The target is the molybdopterin synthase sulfur carrier subunit from a Euryarchaeota archaeon.

Target sequence: MAEQNARVSVSVVAFGPLKDEIAQNQIVILDNNSTIEHLIRILKIEKWLDQGLTVALNGNRCELSSMLEDGDEVALLPPVSGG

Starting minibinder sequence: SAAQRQIIRDMFVYLMNARRREYGAALRRGRRALEDLLRREAPQQLRDLFGIEASDELIRELARAYEEHVRRLLAQ

Predicted structure:
Amino acid sequence: MAEQNARVSVSVVAFGPLKDEIAQNQIVILDNNSTIEHLIRILKIEKWLDQGLTVALNGNRCELSSMLEDGDEVALLPPVSGG
Amino acid sequence: SAAQRQIIRDMFVYLMNARRREYGAALRRGRRALEDLLRREAPQQLRDLFGIEASDELIRELARAYEEHVRRLLAQ
């Protein structure tokens, strides 16, 4: 039976212009089996996905489908044109 | 690319500060020791997060950014 009531706590750090939209070093509580995409929706930054948001999970680039675990650290990297 | 460069600096200061036992110790031994540690560890992250190859100039830039960060912390 899957664990239905467990929760995970993740810390979020944002860079560049995302710092104006997201509280620095905030802690977000999510249900077990939550993904990076779920976190993006909670943070209300979906518009950045269309612009090429990069997400690092514990220092490594990850996909939106990546699962979150308790204590994870999520860094949000905005796209830059060129480069 | 200037905006990307600033994001790279900010991200690496964050990463180094999260591991300050290692990076702080290297900096206390000298800027060159910090640069050597970055040469070992930064190339993978630069490729993974930004799709770029490390250069000596970028490594030195990241080392300077961390040193400035540490100096600011000690001033407060």

All structures and binding outcomes here are computed predictions, not laboratory measurements.

The first trial combines p.Ile7Met, p.Tyr14Gln and p.Ala25Glu, and the variant is expected to be a weaker binder than the parent sequence, the best design so far. In the binder's first helix, Ile7 rests on target Gly16, while Tyr14 lies against target Val13, Phe15 and Glu73 and hydrogen-bonds to that glutamate. Ala25, in the second helix, has no consistent contact. The variant cannot be placed reliably, and no single substitution can be blamed.

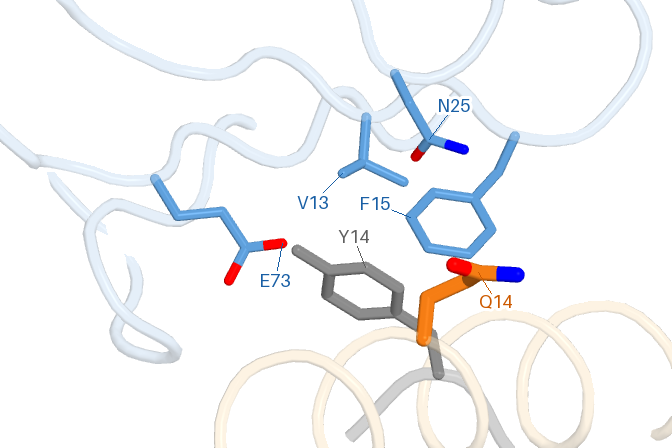
Substitution p.Tyr14Gln, with the old side chain gray, the new one orange, and target Val13, Phe15, Asn25 and Glu73 blue. In every panel, a dashed line is a polar contact in that particular model; a bond that most other predictions lack is treated as absent in the text.

With p.Ser1Thr, the design is expected to be a comparable binder. Ser1, at the binder's N-terminus, only grazes target Gly83, and threonine finds no regular partner. The backbone of binder Leu49 gains a hydrogen bond to target Thr54 without evident benefit. The parent sequence stays, as it does unless a variant improves on it.

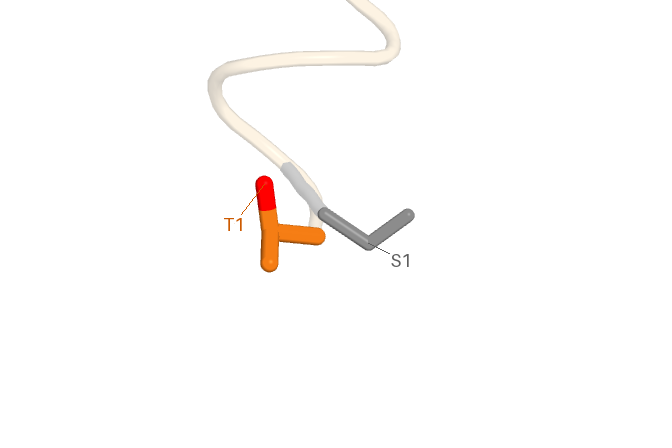
Substitution p.Ser1Thr, with the old binder laid onto the new pose and no target residue near enough to draw.

Together, p.Met11Arg, p.Arg40Glu and p.Asp48Glu are expected to give a weaker binder. Met11, in the first helix, contacts target Phe15 and Leu77; in the third helix, Arg40 has no stable contact and Asp48 brushes target Arg61. A charge facing the two hydrophobic residues is a plausible cost, but the substitutions are confounded and the new pose is uncertain.

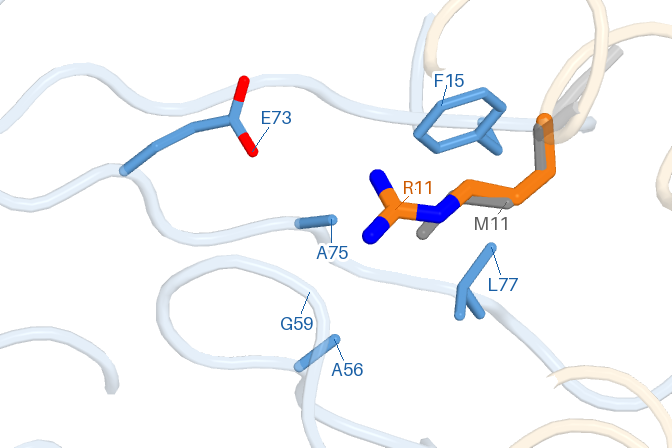
Substitution p.Met11Arg near target Phe15, Ala75 and Leu77.

For p.Leu49Gly, a weaker binder is expected. Leu49 extends from the third helix to target Arg61 and Leu77. Glycine removes that side chain and tends to loosen helices, either of which could explain why no dependable complex emerges.

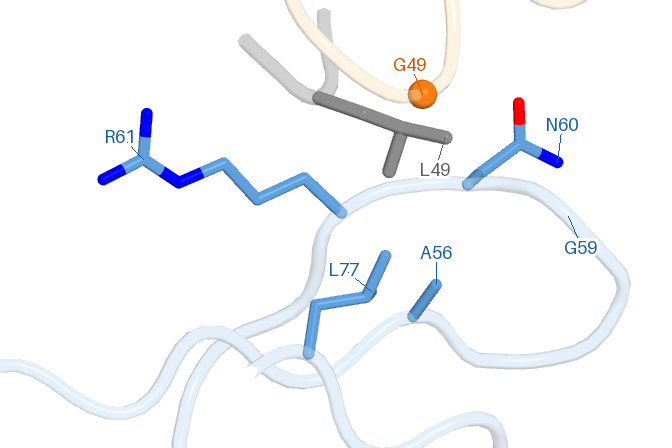
Substitution p.Leu49Gly beside target Ala56, Arg61 and Leu77.

The p.Met11Lys variant is expected to be a weaker binder, and its position on the target is unresolved. Lysine is long and flexible like methionine, so its charged tip is probably what suits target Phe15 and Leu77 poorly.

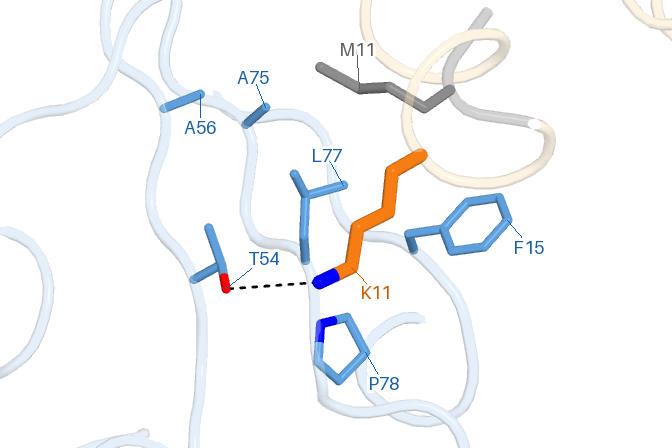
Substitution p.Met11Lys among target Phe15, Ala75, Leu77 and Pro78.

Introducing p.Tyr14Pro is expected to make a weaker binder. Proline lacks both the aromatic ring that meets target Val13 and Phe15 and the hydroxyl available to target Glu73. It may also distort the first helix, and without a trustworthy pose these costs cannot be separated.

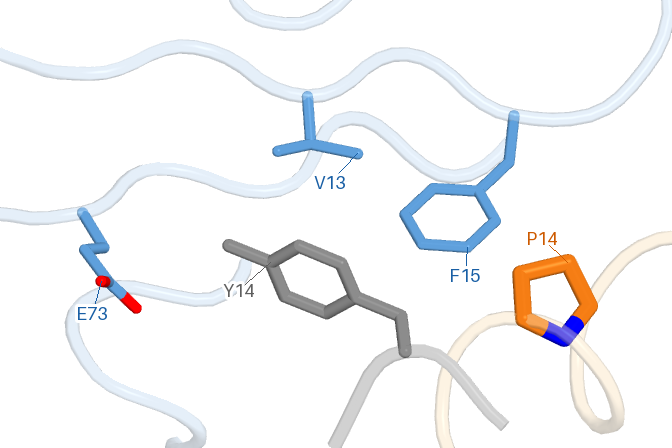
Substitution p.Tyr14Pro facing target Val13, Phe15 and Glu73.

A trial of p.Asp10Phe, p.Met11Phe and p.Leu49Val yields what is expected to be a weaker binder. In the parent sequence, Asp10 and Met11 share target Phe15, while Met11 and Leu49 share target Leu77. The variant has no well-defined placement. Adjacent rings may crowd the site, or valine may fall short, but neither idea is tested alone.

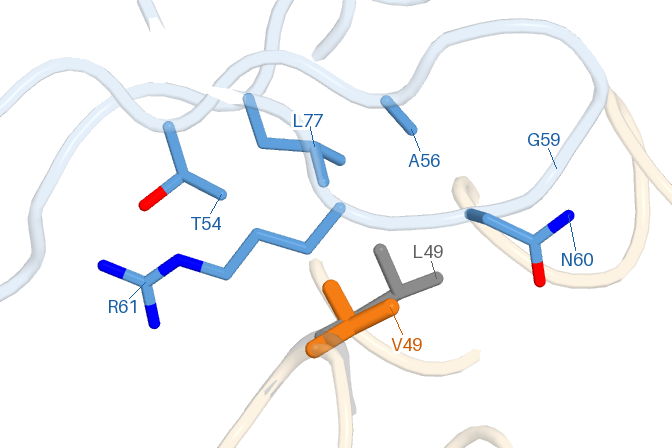
Substitution p.Leu49Val, laid onto the earlier pose, near target Ala56, Arg61 and Leu77.

With p.Ile7Tyr, the expectation is a weaker binder. Binder Ile7 sits against target Gly16, a loop residue that offers only backbone. A broad, rigid ring may fit poorly there, although the modelled complex is too uncertain to confirm this.

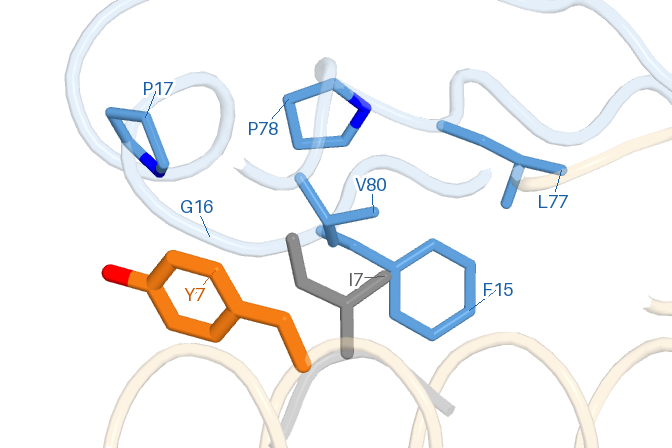
Substitution p.Ile7Tyr near target Gly16, Pro78 and Val80.

The combination of p.Asp10Met, p.Tyr14Gln and p.Asp48His is expected to be a weaker binder, with no settled pose. It alters the binder's Asp10 contact with target Phe15 and its light Asp48 contact with target Arg61, and removes the Tyr14 ring. Both variants containing Gln14 so far fare poorly, which casts suspicion on it without isolating it.

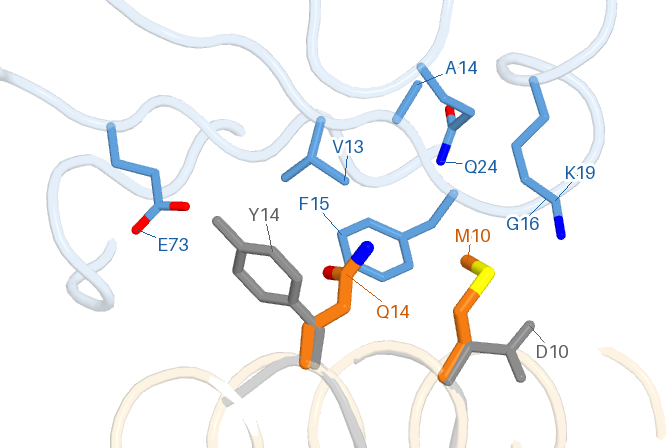
Substitutions p.Tyr14Gln and p.Asp10Met, laid onto the earlier pose, with target Val13, Phe15, Lys19 and Glu73.

Applying p.Met11Val, p.Tyr14Phe and p.Leu49Gln is expected to produce a weaker binder. Valine has less reach toward target Phe15 and Leu77, phenylalanine lacks a hydroxyl for target Glu73, and glutamine puts a polar group where leucine meets target Leu77. Any of these could matter, and the new contacts cannot be read with confidence.

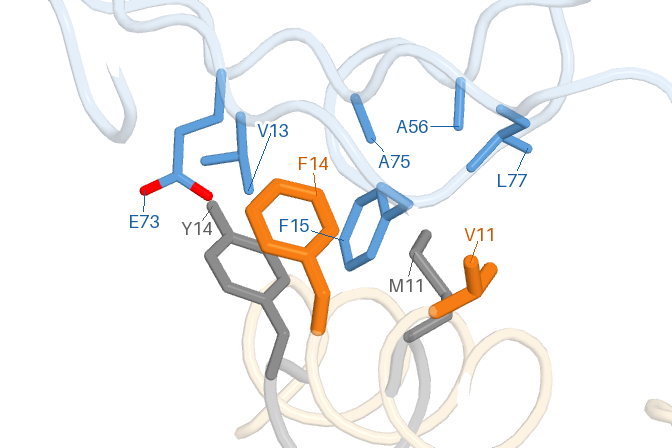
Substitutions p.Tyr14Phe and p.Met11Val with target Val13, Phe15, Glu73 and Leu77.

From p.Ile7Pro, a weaker binder is expected. Proline replaces the side chain resting on target Gly16 and cannot donate a helical backbone hydrogen bond. Lost packing or a bent first helix could account for the poorly defined complex.

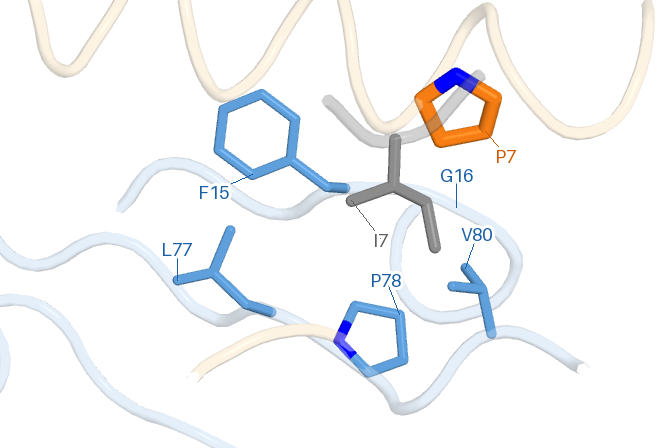
Substitution p.Ile7Pro beside target Phe15, Gly16 and Pro78.

On its own, p.Ile7Met is expected to make a stronger binder, and it enters the parent sequence. Methionine keeps the contact with target Gly16 and adds target Pro78 and Val80, so its flexible, unbranched chain appears suited to spanning the two loops. The first trial's loss therefore probably comes from its other substitutions, with p.Tyr14Gln the likelier cause.

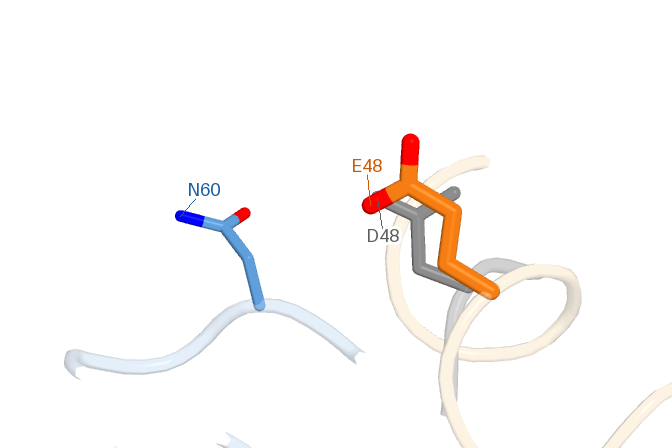
Substitution p.Asp48Glu beside target Asn60.

Correction of order aside, the p.Asp48Glu trial belongs before p.Ile7Met and is compared with the starting sequence: it is expected to be neither a stronger nor a weaker binder and is not kept. Both acidic side chains only skim target Arg61 from the third helix, so the extra length seems to add nothing. The parent sequence now differs from the start by p.Ile7Met alone.

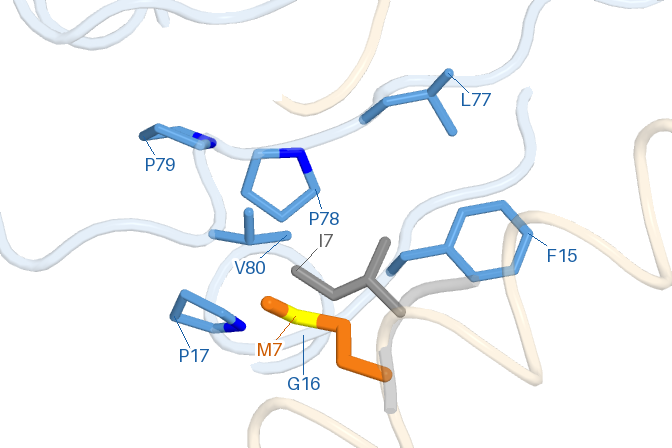
Substitution p.Ile7Met with target Gly16, Pro78 and Val80.

Against this parent sequence, p.Tyr14Lys is expected to be a much weaker binder. Binder Tyr14 here covers target Val13, Phe15, Glu73 and Ala75 and retains its hydrogen bond. Lysine could in principle pair with the glutamate, yet no credible pose results, suggesting that a charge here does not by itself replace those contacts.

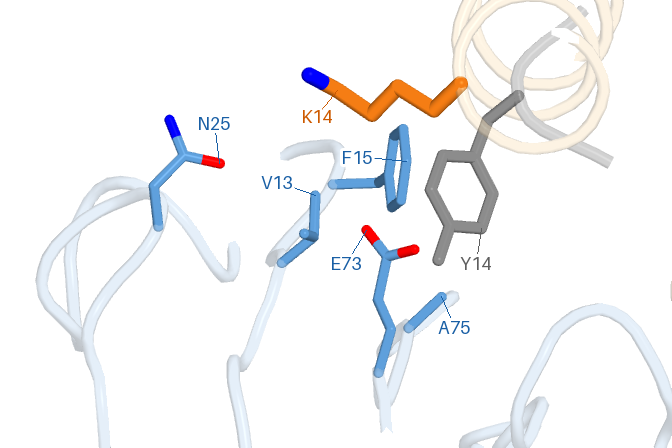
Substitution p.Tyr14Lys facing target Val13, Phe15, Glu73 and Ala75.

The p.Met11Gln variant is also expected to be a far weaker binder. Binder Met11 now touches target Phe15, Leu77 and Pro78, whereas the variant's placement is unclear. Glutamine is similar in size, so the likely penalty is burying a polar amide against nonpolar side chains.

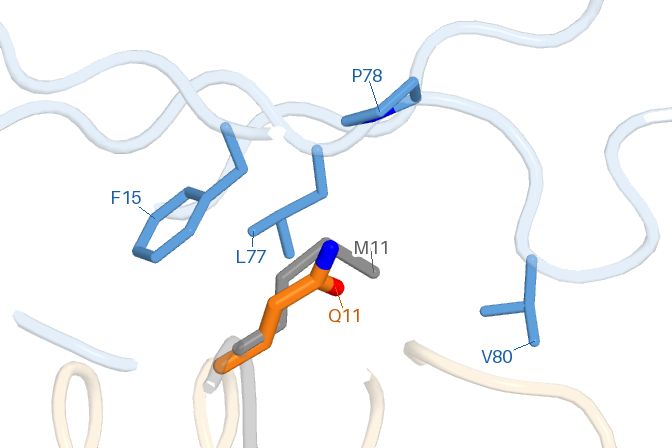
Substitution p.Met11Gln near target Phe15, Leu77 and Pro78.

With p.Met11Tyr, the design is expected to be a much stronger binder and becomes the parent sequence. Tyrosine keeps target Phe15 and Leu77 and exchanges Pro78 for Ala75, plausibly because its ring suits the hydrophobic strand surface. The pose also shifts: binder Met7 reaches target Phe15, binder Asp10 forms a salt bridge with target Lys19, and binder Gln45 hydrogen-bonds to the backbone of target Gly59. Binder Ile8, Tyr14 and Leu15 lose target Val80, Ala75 and Gly59, respectively. The gain may reflect this whole rearrangement.

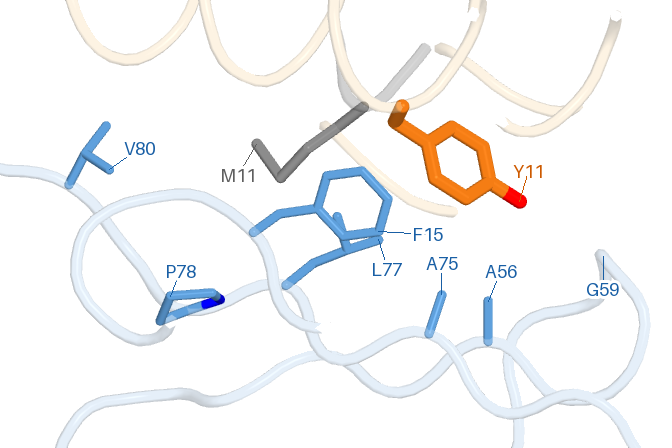
Substitution p.Met11Tyr among target Phe15, Ala75 and Leu77.

Combining p.Gln4Lys, p.Tyr14Ser and p.Leu15Arg is expected to give a stronger binder, and all three first-helix substitutions are kept. Lys4 contacts target Val80 as glutamine does. Ser14 retains target Phe15 but gives up Val13 and the hydrogen bond to Glu73. Where Leu15 has no lasting contact, Arg15 lies along target Asn58 and Gly59, hydrogen-bonds to the Asn58 backbone and forms a salt bridge with target Glu73. Arginine may compensate for the lost tyrosine, though no variant isolates it.

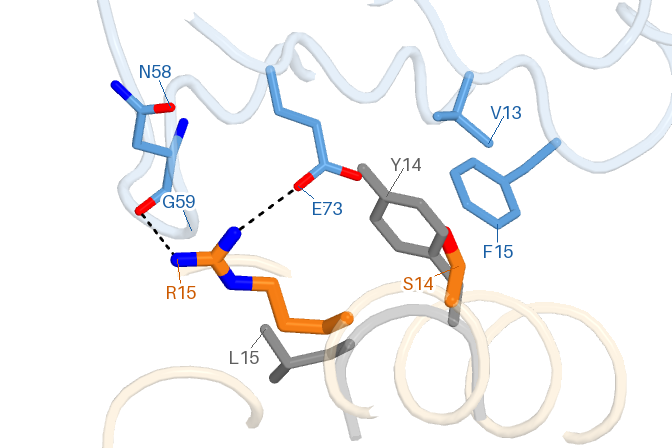
Substitutions p.Tyr14Ser and p.Leu15Arg with target Val13, Phe15, Asn58, Gly59 and Glu73.

The best design carries p.Gln4Lys, p.Ile7Met, p.Met11Tyr, p.Tyr14Ser and p.Leu15Arg, has a confidently predicted interface, and is expected to be a much stronger binder than the start.

Its sequence: SAAKRQMIRDYFVSRMNARRREYGAALRRGRRALEDLLRREAPQQLRDLFGIEASDELIRELARAYEEHVRRLLAQ

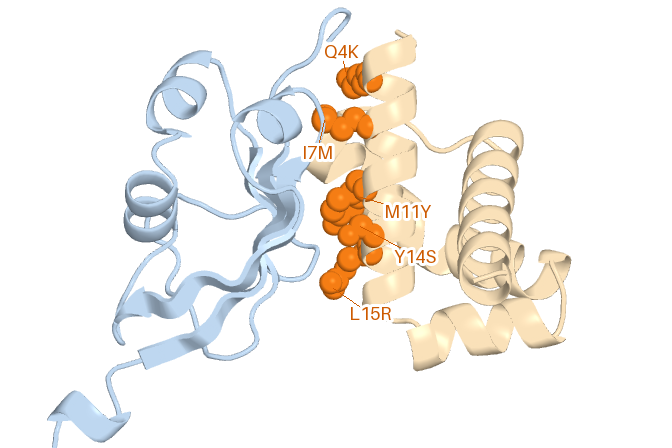
The whole final complex, with the target pale blue, the binder pale orange and side chains that differ from the start as orange spheres.

The predictions favor a binder that covers target Phe15 and Leu77 with hydrophobic side chains: flexible methionine at position 7, also reaching target Pro78 and Val80, tyrosine at 11 and leucine at 49, with the untested binder Phe50 alongside. Around that core they favor complementary charges, with binder Asp10 facing target Lys19 and binder Arg15 facing target Glu73. Conservative substitutions at binder positions 1 and 48 make little difference. The predictions argue against lysine or glutamine at 11, tyrosine at 7, glycine at 49 and proline at 7 or 14. They also favor keeping binder Tyr14 unless, as in the best design, another residue takes over its contact with target Glu73.